# Substitutions in a nanobody against a Chryseobacterium DUF2442 protein

The target is a DUF2442 domain-containing protein from Chryseobacterium: MKSFDIKEIIGNKGKIVFDDLSTIDISLGIENNIDNLKEDLLQVELVNGNLLDVGWNPSFDIEGYFNVCVIKDYDWMGPFYLKKCNQWNDLNELIKEAIKFNLEK

The starting binder is a nanobody of 119 residues: QVQLQESGGGLVQAGGSLRLSCAASGIISRLNAVAWYRQTPGKQRERIAIIRISGRINYVDSVKGRFTISRDDAKNTMYLQMNSLIPEDTAVYYCNLGAKIGGEFEEFWGRGTQVTVSS

Predicted structure:
């Protein structure tokens, strides 16, 4: 697998606001992509108005993690879905899980 | 630290117009939400206009068609164009920014600017 297909994963379940994730060559692994791993990687407005946000924190830090969260667009108190991972395959599954979690609300 | 500064308030006759500005300083993530609130004495602060993270804009009914929120990302400044002002628009107006800072979502407020609409 060479890159994420974000358009296919999202489909008609949201509108892409920002996507730097789909341009990353994930076959190179985390270490060889570290300069591309920043706090803002993917943001999607989901069909119910909540936001899917994916980022790597701390930016450019090999000891960091992907944060996958769903937040209310006008509620800054914190996400109502948050999971972390540090592997590309896990990230793909967490993005799908986050969308499913949001739709079951 | 992110700091917000409003300007453009003042006294205006009913039917007139004002344009409020809110300049942001500091490092802000590229994706954020900005809003205008207003408050009259003895009442809770009311959000009257917002540009959401997605770019979608919402207004409360009392200002729809008269007020326009906008932003200039190159200047880190947001605006509120207020037309057809009525005495009921008299309030302190606050700008508000919600942004991701260091991986956490945070909220910032300006100090406010007084708008007074005379009949």
């Amino acid at each position: 697998m060479k890159s994420f297909d974000i358009k296919e994963i999202i489909g008609n379940k949201g509108k892409i606001v920002f996507d730097d994730l789909s341009t990353i060559d994930i076959s190179l692994g985390i270490e060889n992509n570290i300069d591309n791993l920043k706090e803002d990687l993917l943001q999607v407005e989901l069909v119910n108005g909540n936001l899917l946000d994916v980022g790597w924190n701390p930016s450019f830090d090999i000891e960091g993690y992907f944060n996958v969260c769903v937040i209310k667009d006008y509620d800054w108190m914190g996400p109502f879905y948050l999971k972390k991972c540090n592997q590309w395959n896990d990230l793909n599954e967490l993005i799908k899980e986050a969308i499913k979690f949001n739709l079951e609300k | 630290q992110v700091q917000l500064q409003e300007s453009g308030g003042g006294l205006v006759q009913a039917g007139g117009s004002l344009r409020l500005s809110c300049a942001a300083s500091g490092i802000i993530s590229r994706l954020n939400a900005v809003a205008w609130y207003r408050q009259t004495p003895g009442k809770q602060r009311e959000r009257i206009a917002i540009i959401r993270i997605s770019g979608r804009i919402n207004y409360v009914d009392s200002v729809k068609g008269r007020f326009t929120i906008s932003r200039d990302d190159a200047k880190n400044t947001m605006y509120l164009q207020m037309n057809s002002l009525i005495p009921e628009d008299t309030a302190v107006y606050y700008c508000n920014l919600g942004a991701k800072i260091g991986g956490e979502f945070e909220e910032f407020w300006g100090r406010g600017t007084q708008v007074t609409v005379s009949s």

Numbering runs sequentially along each chain and follows no antibody scheme. Every structure and every change in binding here is computed, not measured.

The site is a set of strands bordered by loops. The target offers acidic groups (E39, D40, E45, D53, D73) alongside nonpolar and aromatic ones (F18, L51, I71, Y74, W76). Initially, the binder's CDR1 lies against target F18 and Q43, CDR2 faces the region around E45 and Y74, and CDR3 stretches from E39 to W76. Each variant is compared with the parent sequence, meaning the best design so far.

## S54H

The sequence containing S54H is predicted to bind about as tightly as the parent. In CDR2, serine hydrogen-bonds to target E45. Histidine keeps that bond and adds contact with target V17, but the binder shifts and its G103 loses a backbone hydrogen bond to target E39. Gain and loss may cancel, and serine stays.

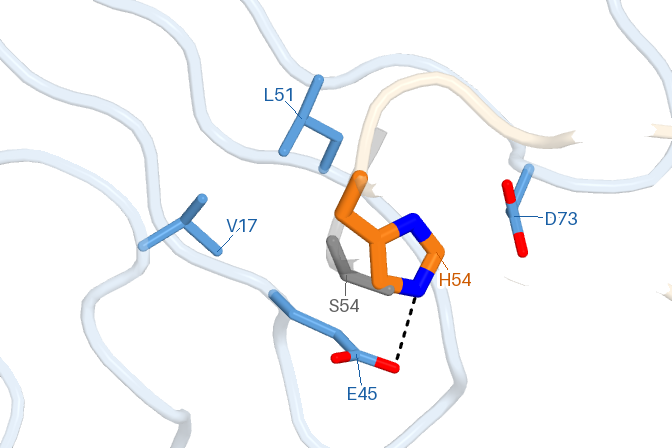
S54H, with the old side chain in gray, the new one in orange, and target V17, E45, L51 and D73 in blue. Throughout, dashed lines are the polar contacts of just the one model drawn; the text goes by what most predictions agree on, which may be fewer bonds.

## S54A and G102D

It would seem that S54A with G102D leaves predicted affinity where it was. Alanine has no hydroxyl to offer target E45, and aspartate in CDR3 gives up glycine's backbone hydrogen bond to target E39. Binder L31 also parts from target Q43. The contacts do not explain why these losses cost so little. The parent sequence is unchanged.

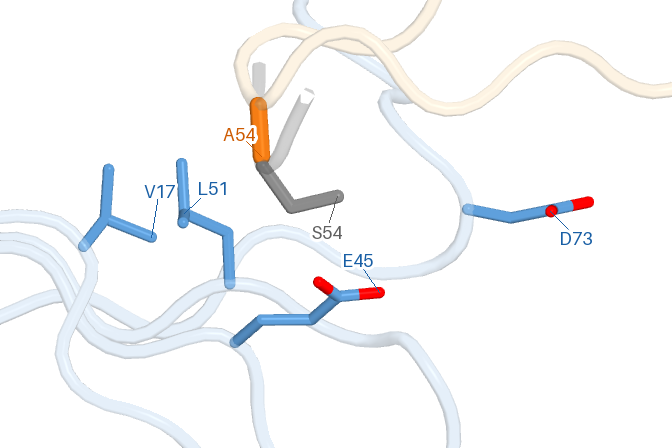
S54A beside target V17, E45, L51 and D73.

## R30K and I53P

Bottom line on R30K with I53P: modelled binding is essentially unaffected. In CDR1, arginine rests against target F18, whereas lysine finds no lasting partner. In CDR2, proline exchanges isoleucine's contacts with target L51 and W76 for contact with Y74, so one nonpolar surface may stand in for another. The pair is not adopted.

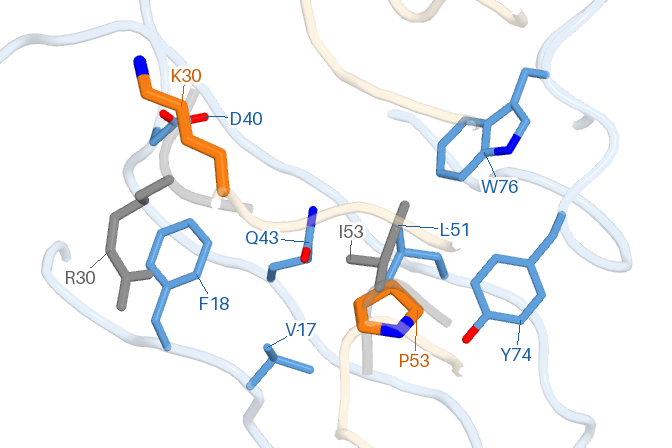
I53P and R30K with target F18, L51, Y74 and W76.

## I50M and I101V

Here's the takeaway for I50M with I101V: predicted binding improves. In CDR2, I50 only grazes target Y74, while the longer, flexible methionine settles against it. In CDR3, valine loses isoleucine's faint contact with target E39. Methionine often pairs well with aromatic rings, which is a plausible explanation, but neither substitution is tested alone. Both enter the parent sequence.

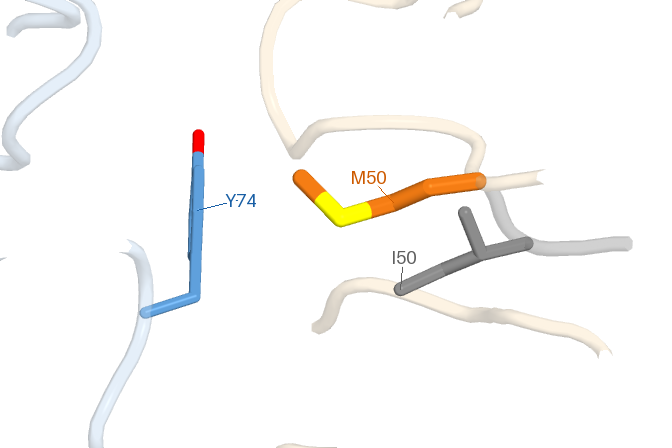
I50M next to target Y74.

## L31S and A99P

The sequence containing L31S and A99P is predicted to bind much more loosely. In the parent, CDR1's L31 lies against target Q43 and L51, and CDR3's A99 brushes target W76. The variant cannot be placed reliably. Serine removes nonpolar surface and proline restricts the backbone, so either could be responsible. Both are discarded.

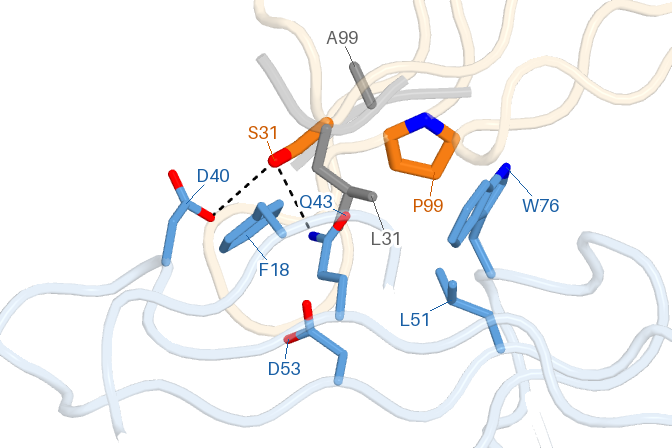
L31S and A99P among target F18, Q43, L51 and W76.

## R30K and R52L

R30K with R52L appears to leave computed affinity lower. In the current parent, CDR2's R52 forms a salt bridge with target E45 and leans on Y74, while binder R30 meets target F18. No dependable arrangement emerges for the variant. Since R30K is tolerated in an earlier pairing, suspicion falls on leucine, which lacks arginine's reach and polar tip. The parent stands.

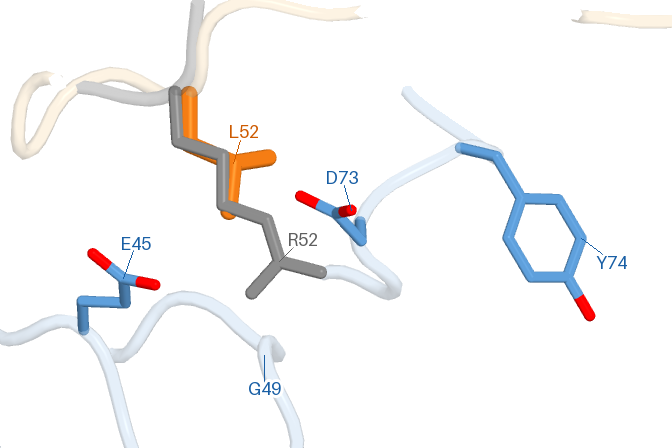
R52L with target E45, G49, D73 and Y74.

## R52K and S54D

Bottom line on R52K with S54D: poorer predicted binding. Both original CDR2 residues engage target E45, arginine by a salt bridge and serine by a hydrogen bond. Lysine keeps the positive charge but has fewer hydrogen-bonding options, and aspartate brings a negative charge toward the glutamate. The new contacts are uncertain, and the pair is dropped.

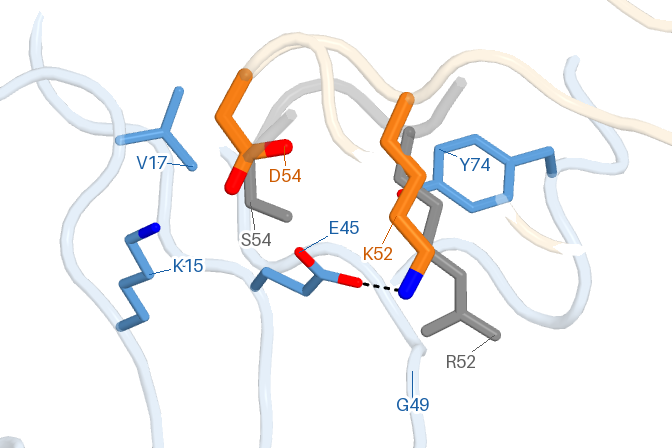
R52K and S54D near target K15, V17, E45, G49 and Y74.

## S54D

Here's the takeaway for S54D alone: modelled binding deteriorates. The variant has no trustworthy placement, but replacing a hydrogen-bond donor with a carboxylate beside target E45 probably creates repulsion. This substitution could account for the previous result, leaving the effect of R52K unknown. Serine is retained.

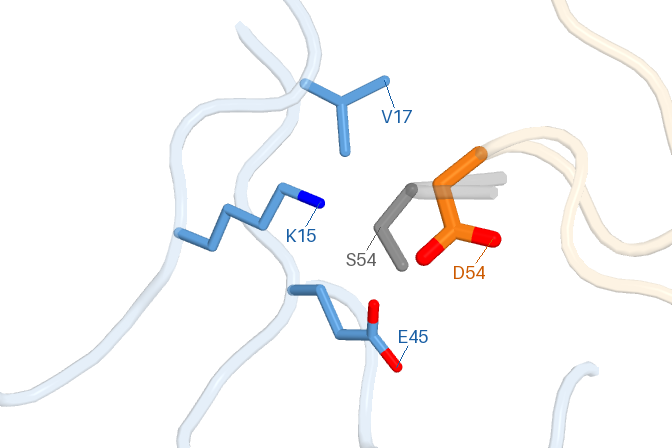
S54D beside target K15, V17 and E45.

## K100W

The sequence containing K100W is expected to hold the target more loosely. From CDR3, lysine forms salt bridges with target D40 and D53 and hydrogen-bonds to the backbone of E39. Where tryptophan would sit is unresolved, but a bulky neutral ring seems a poor replacement for a cation in this acidic cluster. Lysine stays.

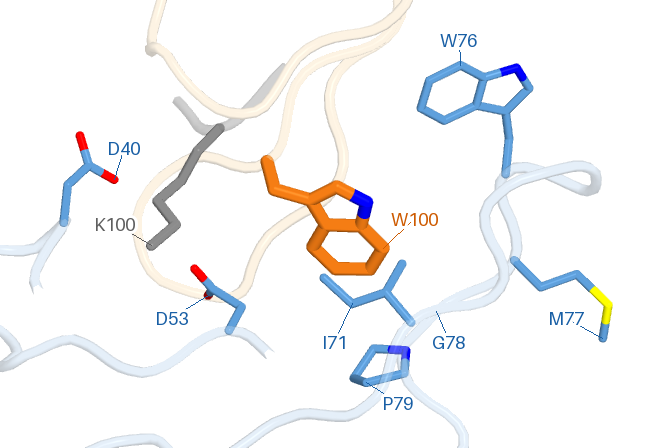
K100W with target D40, D53, I71, W76 and M77.

## S54Q

It would seem that S54Q leaves predicted affinity lower. Glutamine could in principle preserve serine's hydrogen bond to target E45, yet the variant has no well-defined binding geometry. Size alone is an inadequate explanation, because histidine is tolerated here in the starting design. The cause remains open, and the parent is kept.

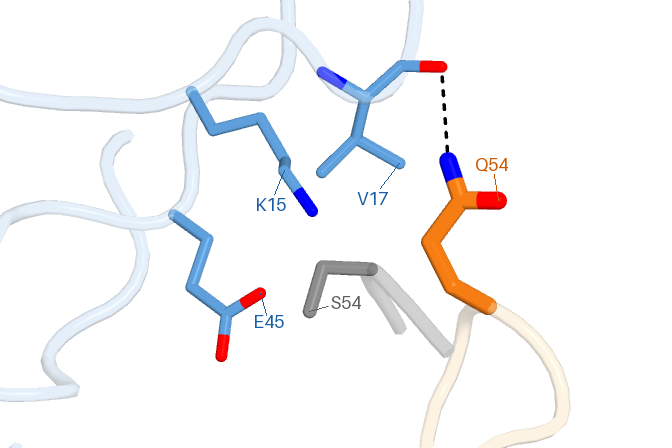
S54Q near target K15, V17 and E45.

## I53P and R56N

Bottom line on I53P with R56N: improved binding is predicted. In this parent, I53 contacts target V17 and L51, whereas proline contacts L51 and Y74. Further along CDR2, asparagine gives up arginine's salt bridge and only skims target E45. Binder L31 also loses target Q43, and binder K100 loses its bridge to target D40.

The contacts alone do not explain the gain. Proline may stiffen the loop in a useful shape, but its earlier pairing with R30K is neutral, so it cannot take sole credit. Both substitutions join the parent sequence.

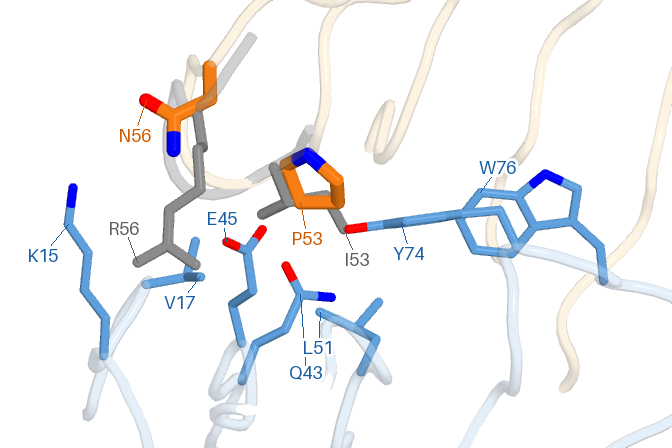
I53P and R56N with target V17, E45, L51 and Y74.

## R52L and S54K

Here's the takeaway for R52L with S54K: computed binding deteriorates sharply. The variant removes the arginine and serine through which CDR2 holds target E45, and its position on the target becomes uncertain. Lysine might be expected to suit a glutamate, but it does not rescue this combination. Neither substitution is kept.

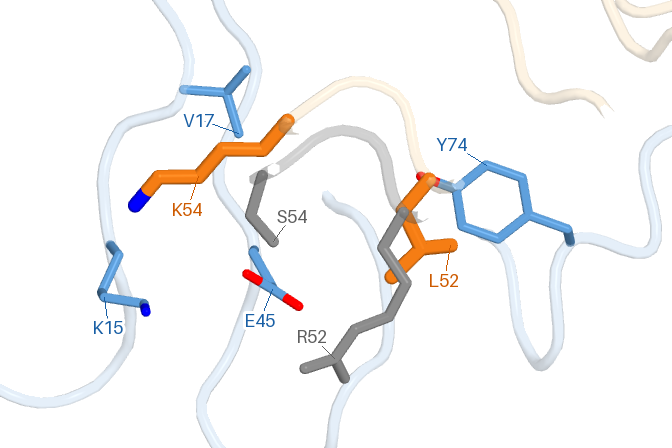
S54K and R52L among target K15, V17, E45 and Y74.

## F105G

The sequence containing F105G is predicted to bind far more loosely. In CDR3, the phenylalanine ring nestles among target D53, C69, I71 and W76. Glycine removes the ring and frees the backbone, and no credible complex results. The ring likely serves as a hydrophobic anchor, and it stays in the parent.

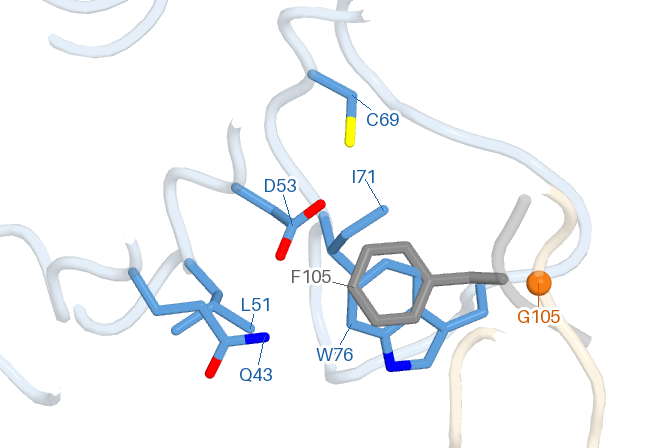
F105G with target D53, C69, I71 and W76.

## K100D

K100D appears to leave modelled affinity much lower. In this parent, lysine pairs with target D53 and donates a hydrogen bond to the E39 backbone. Although the variant's contacts cannot be assigned, aspartate would put negative charge among acids. Together with K100W, this suggests that the position needs its positive charge. The variant is set aside.

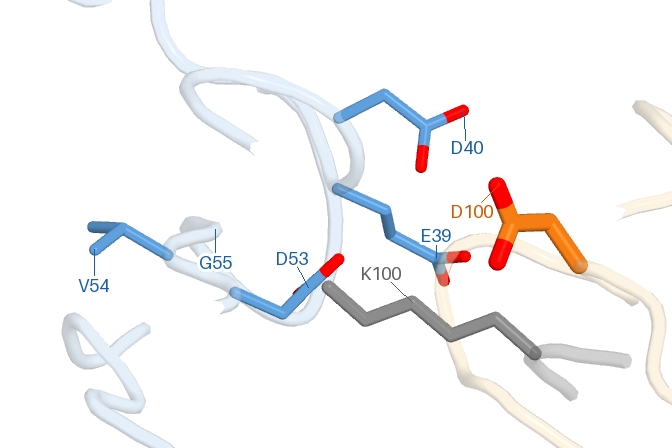
K100D, laid onto the earlier design's pose, near target E39, D40 and D53.

## G98E and G103F

Bottom line on G98E with G103F: much poorer predicted binding. In CDR3, G98 lightly touches target W76, and the G103 backbone hydrogen-bonds to target E39. The variant finds no convincing fit. Glycine permits close approaches and unusual turns, so either added side chain might crowd the interface or reshape the loop. Both glycines remain.

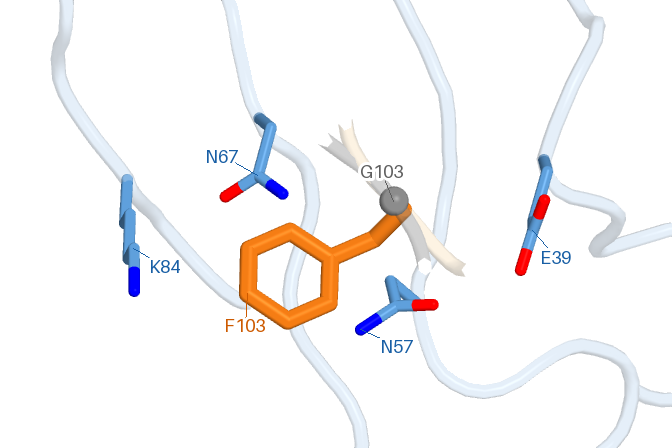
G103F, laid onto the earlier design's pose, with target E39, N57, N67 and K84.

## E104V

Here's the takeaway for E104V: predicted binding improves greatly. This CDR3 glutamate has no stable partner, and valine makes only glancing contact with target N67 and L82. Elsewhere, binder K100 regains its salt bridge to target D40, while binder R52 loses its bridge to target E45 and binder G103 its bond to target E39.

Valine's own contacts seem too slight for so large a gain. Removing a negative charge near an acidic surface may help, as may a β-branched residue's influence on loop shape. E104V enters the parent sequence.

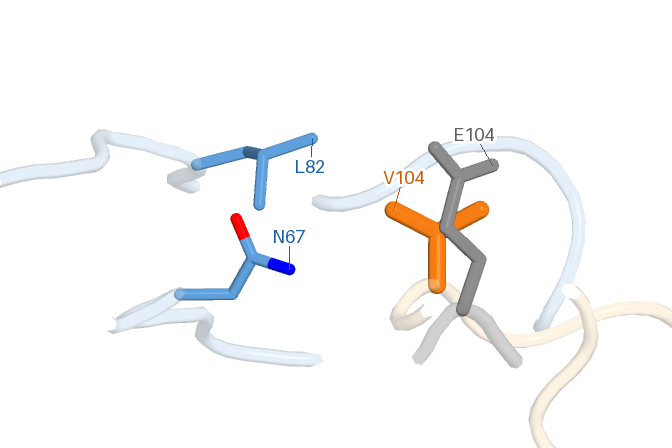
E104V beside target N67 and L82.

## R52Y and G98I

The sequence containing R52Y and G98I is predicted to bind much more loosely. Tyrosine keeps contact with target Y74 but lacks the hydrogen bond that arginine now makes to the backbone of target G49. Isoleucine presses against target W76, and the backbone of binder G103 switches from target N67 to E39. The added bulk may displace CDR3, though the two substitutions cannot be separated. Neither is adopted.

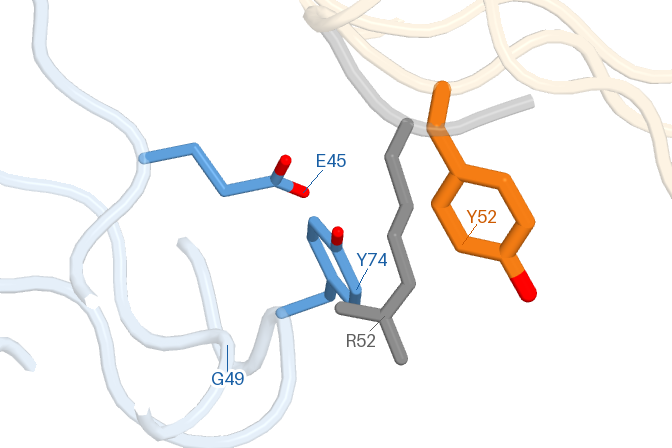
R52Y with target E45, G49 and Y74.

## M50I and V104E

It would seem that the reversions M50I and V104E leave computed affinity far lower. Isoleucine still lies against target Y74, while glutamate loses valine's light contact with target N67 and L82. Binder N32 loses its hydrogen bond to target Q43. New polar links from binder R47, N56 and G103 to target D73, E45 and E39, respectively, do not compensate. Given the effect of E104V alone, position 104 is the likelier cause. The parent is retained.

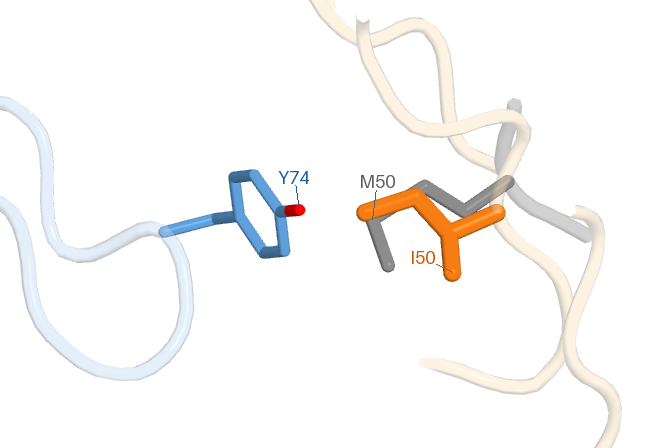
M50I next to target Y74.

## The design with I50M, I53P, R56N, I101V and E104V

The best design overall, predicted to bind far better than the starting nanobody, is: QVQLQESGGGLVQAGGSLRLSCAASGIISRLNAVAWYRQTPGKQRERIAMIRPSGNINYVDSVKGRFTISRDDAKNTMYLQMNSLIPEDTAVYYCNLGAKVGGVFEEFWGRGTQVTVSS

Its interface is modelled with confidence. Binder A33, M50, R52 and P53 gather around target Y74, and binder N32, A33, F105 and E107 around target W76. The backbones of binder G102 and G103 hydrogen-bond to target N57, with G103 also reaching target N67.

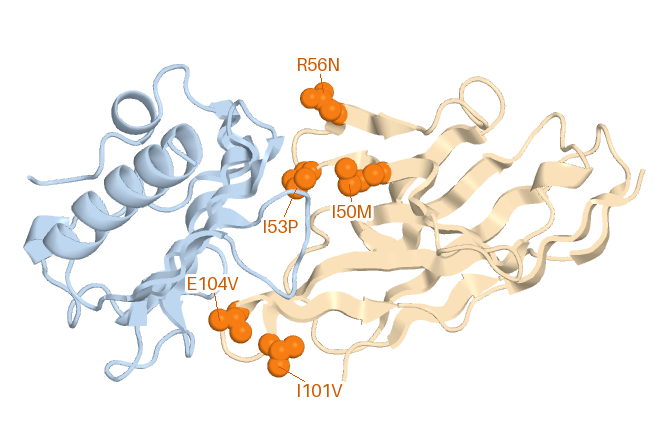
The whole final complex, with the target in pale blue, the binder in pale orange, and side chains that differ from the start as orange spheres.

## What this target wants from a binder

The clearest preferences lie in CDR3, where single substitutions isolate them. The predictions favor a cation at binder position 100, facing target D40 and D53, and a large hydrophobic ring at 105, against target I71 and W76. At binder position 104 they strongly favor valine over glutamate, despite little direct contact.

In CDR2, they favor keeping R52 beside target Y74 and S54 beside target E45, although histidine, and alanine in one pairing, are tolerated at 54. Binder M50 and P53 supply nonpolar contact with target Y74, but their gains come only in combination with I101V and R56N, respectively.

The predictions disfavor acidic side chains at binder positions 54, 100 and 104, as well as glutamine at 54, tryptophan at 100 and glycine at 105. More tentatively, since the evidence comes from paired substitutions, they argue against replacing binder L31, R52 or A99, or adding bulk at G98 and G103.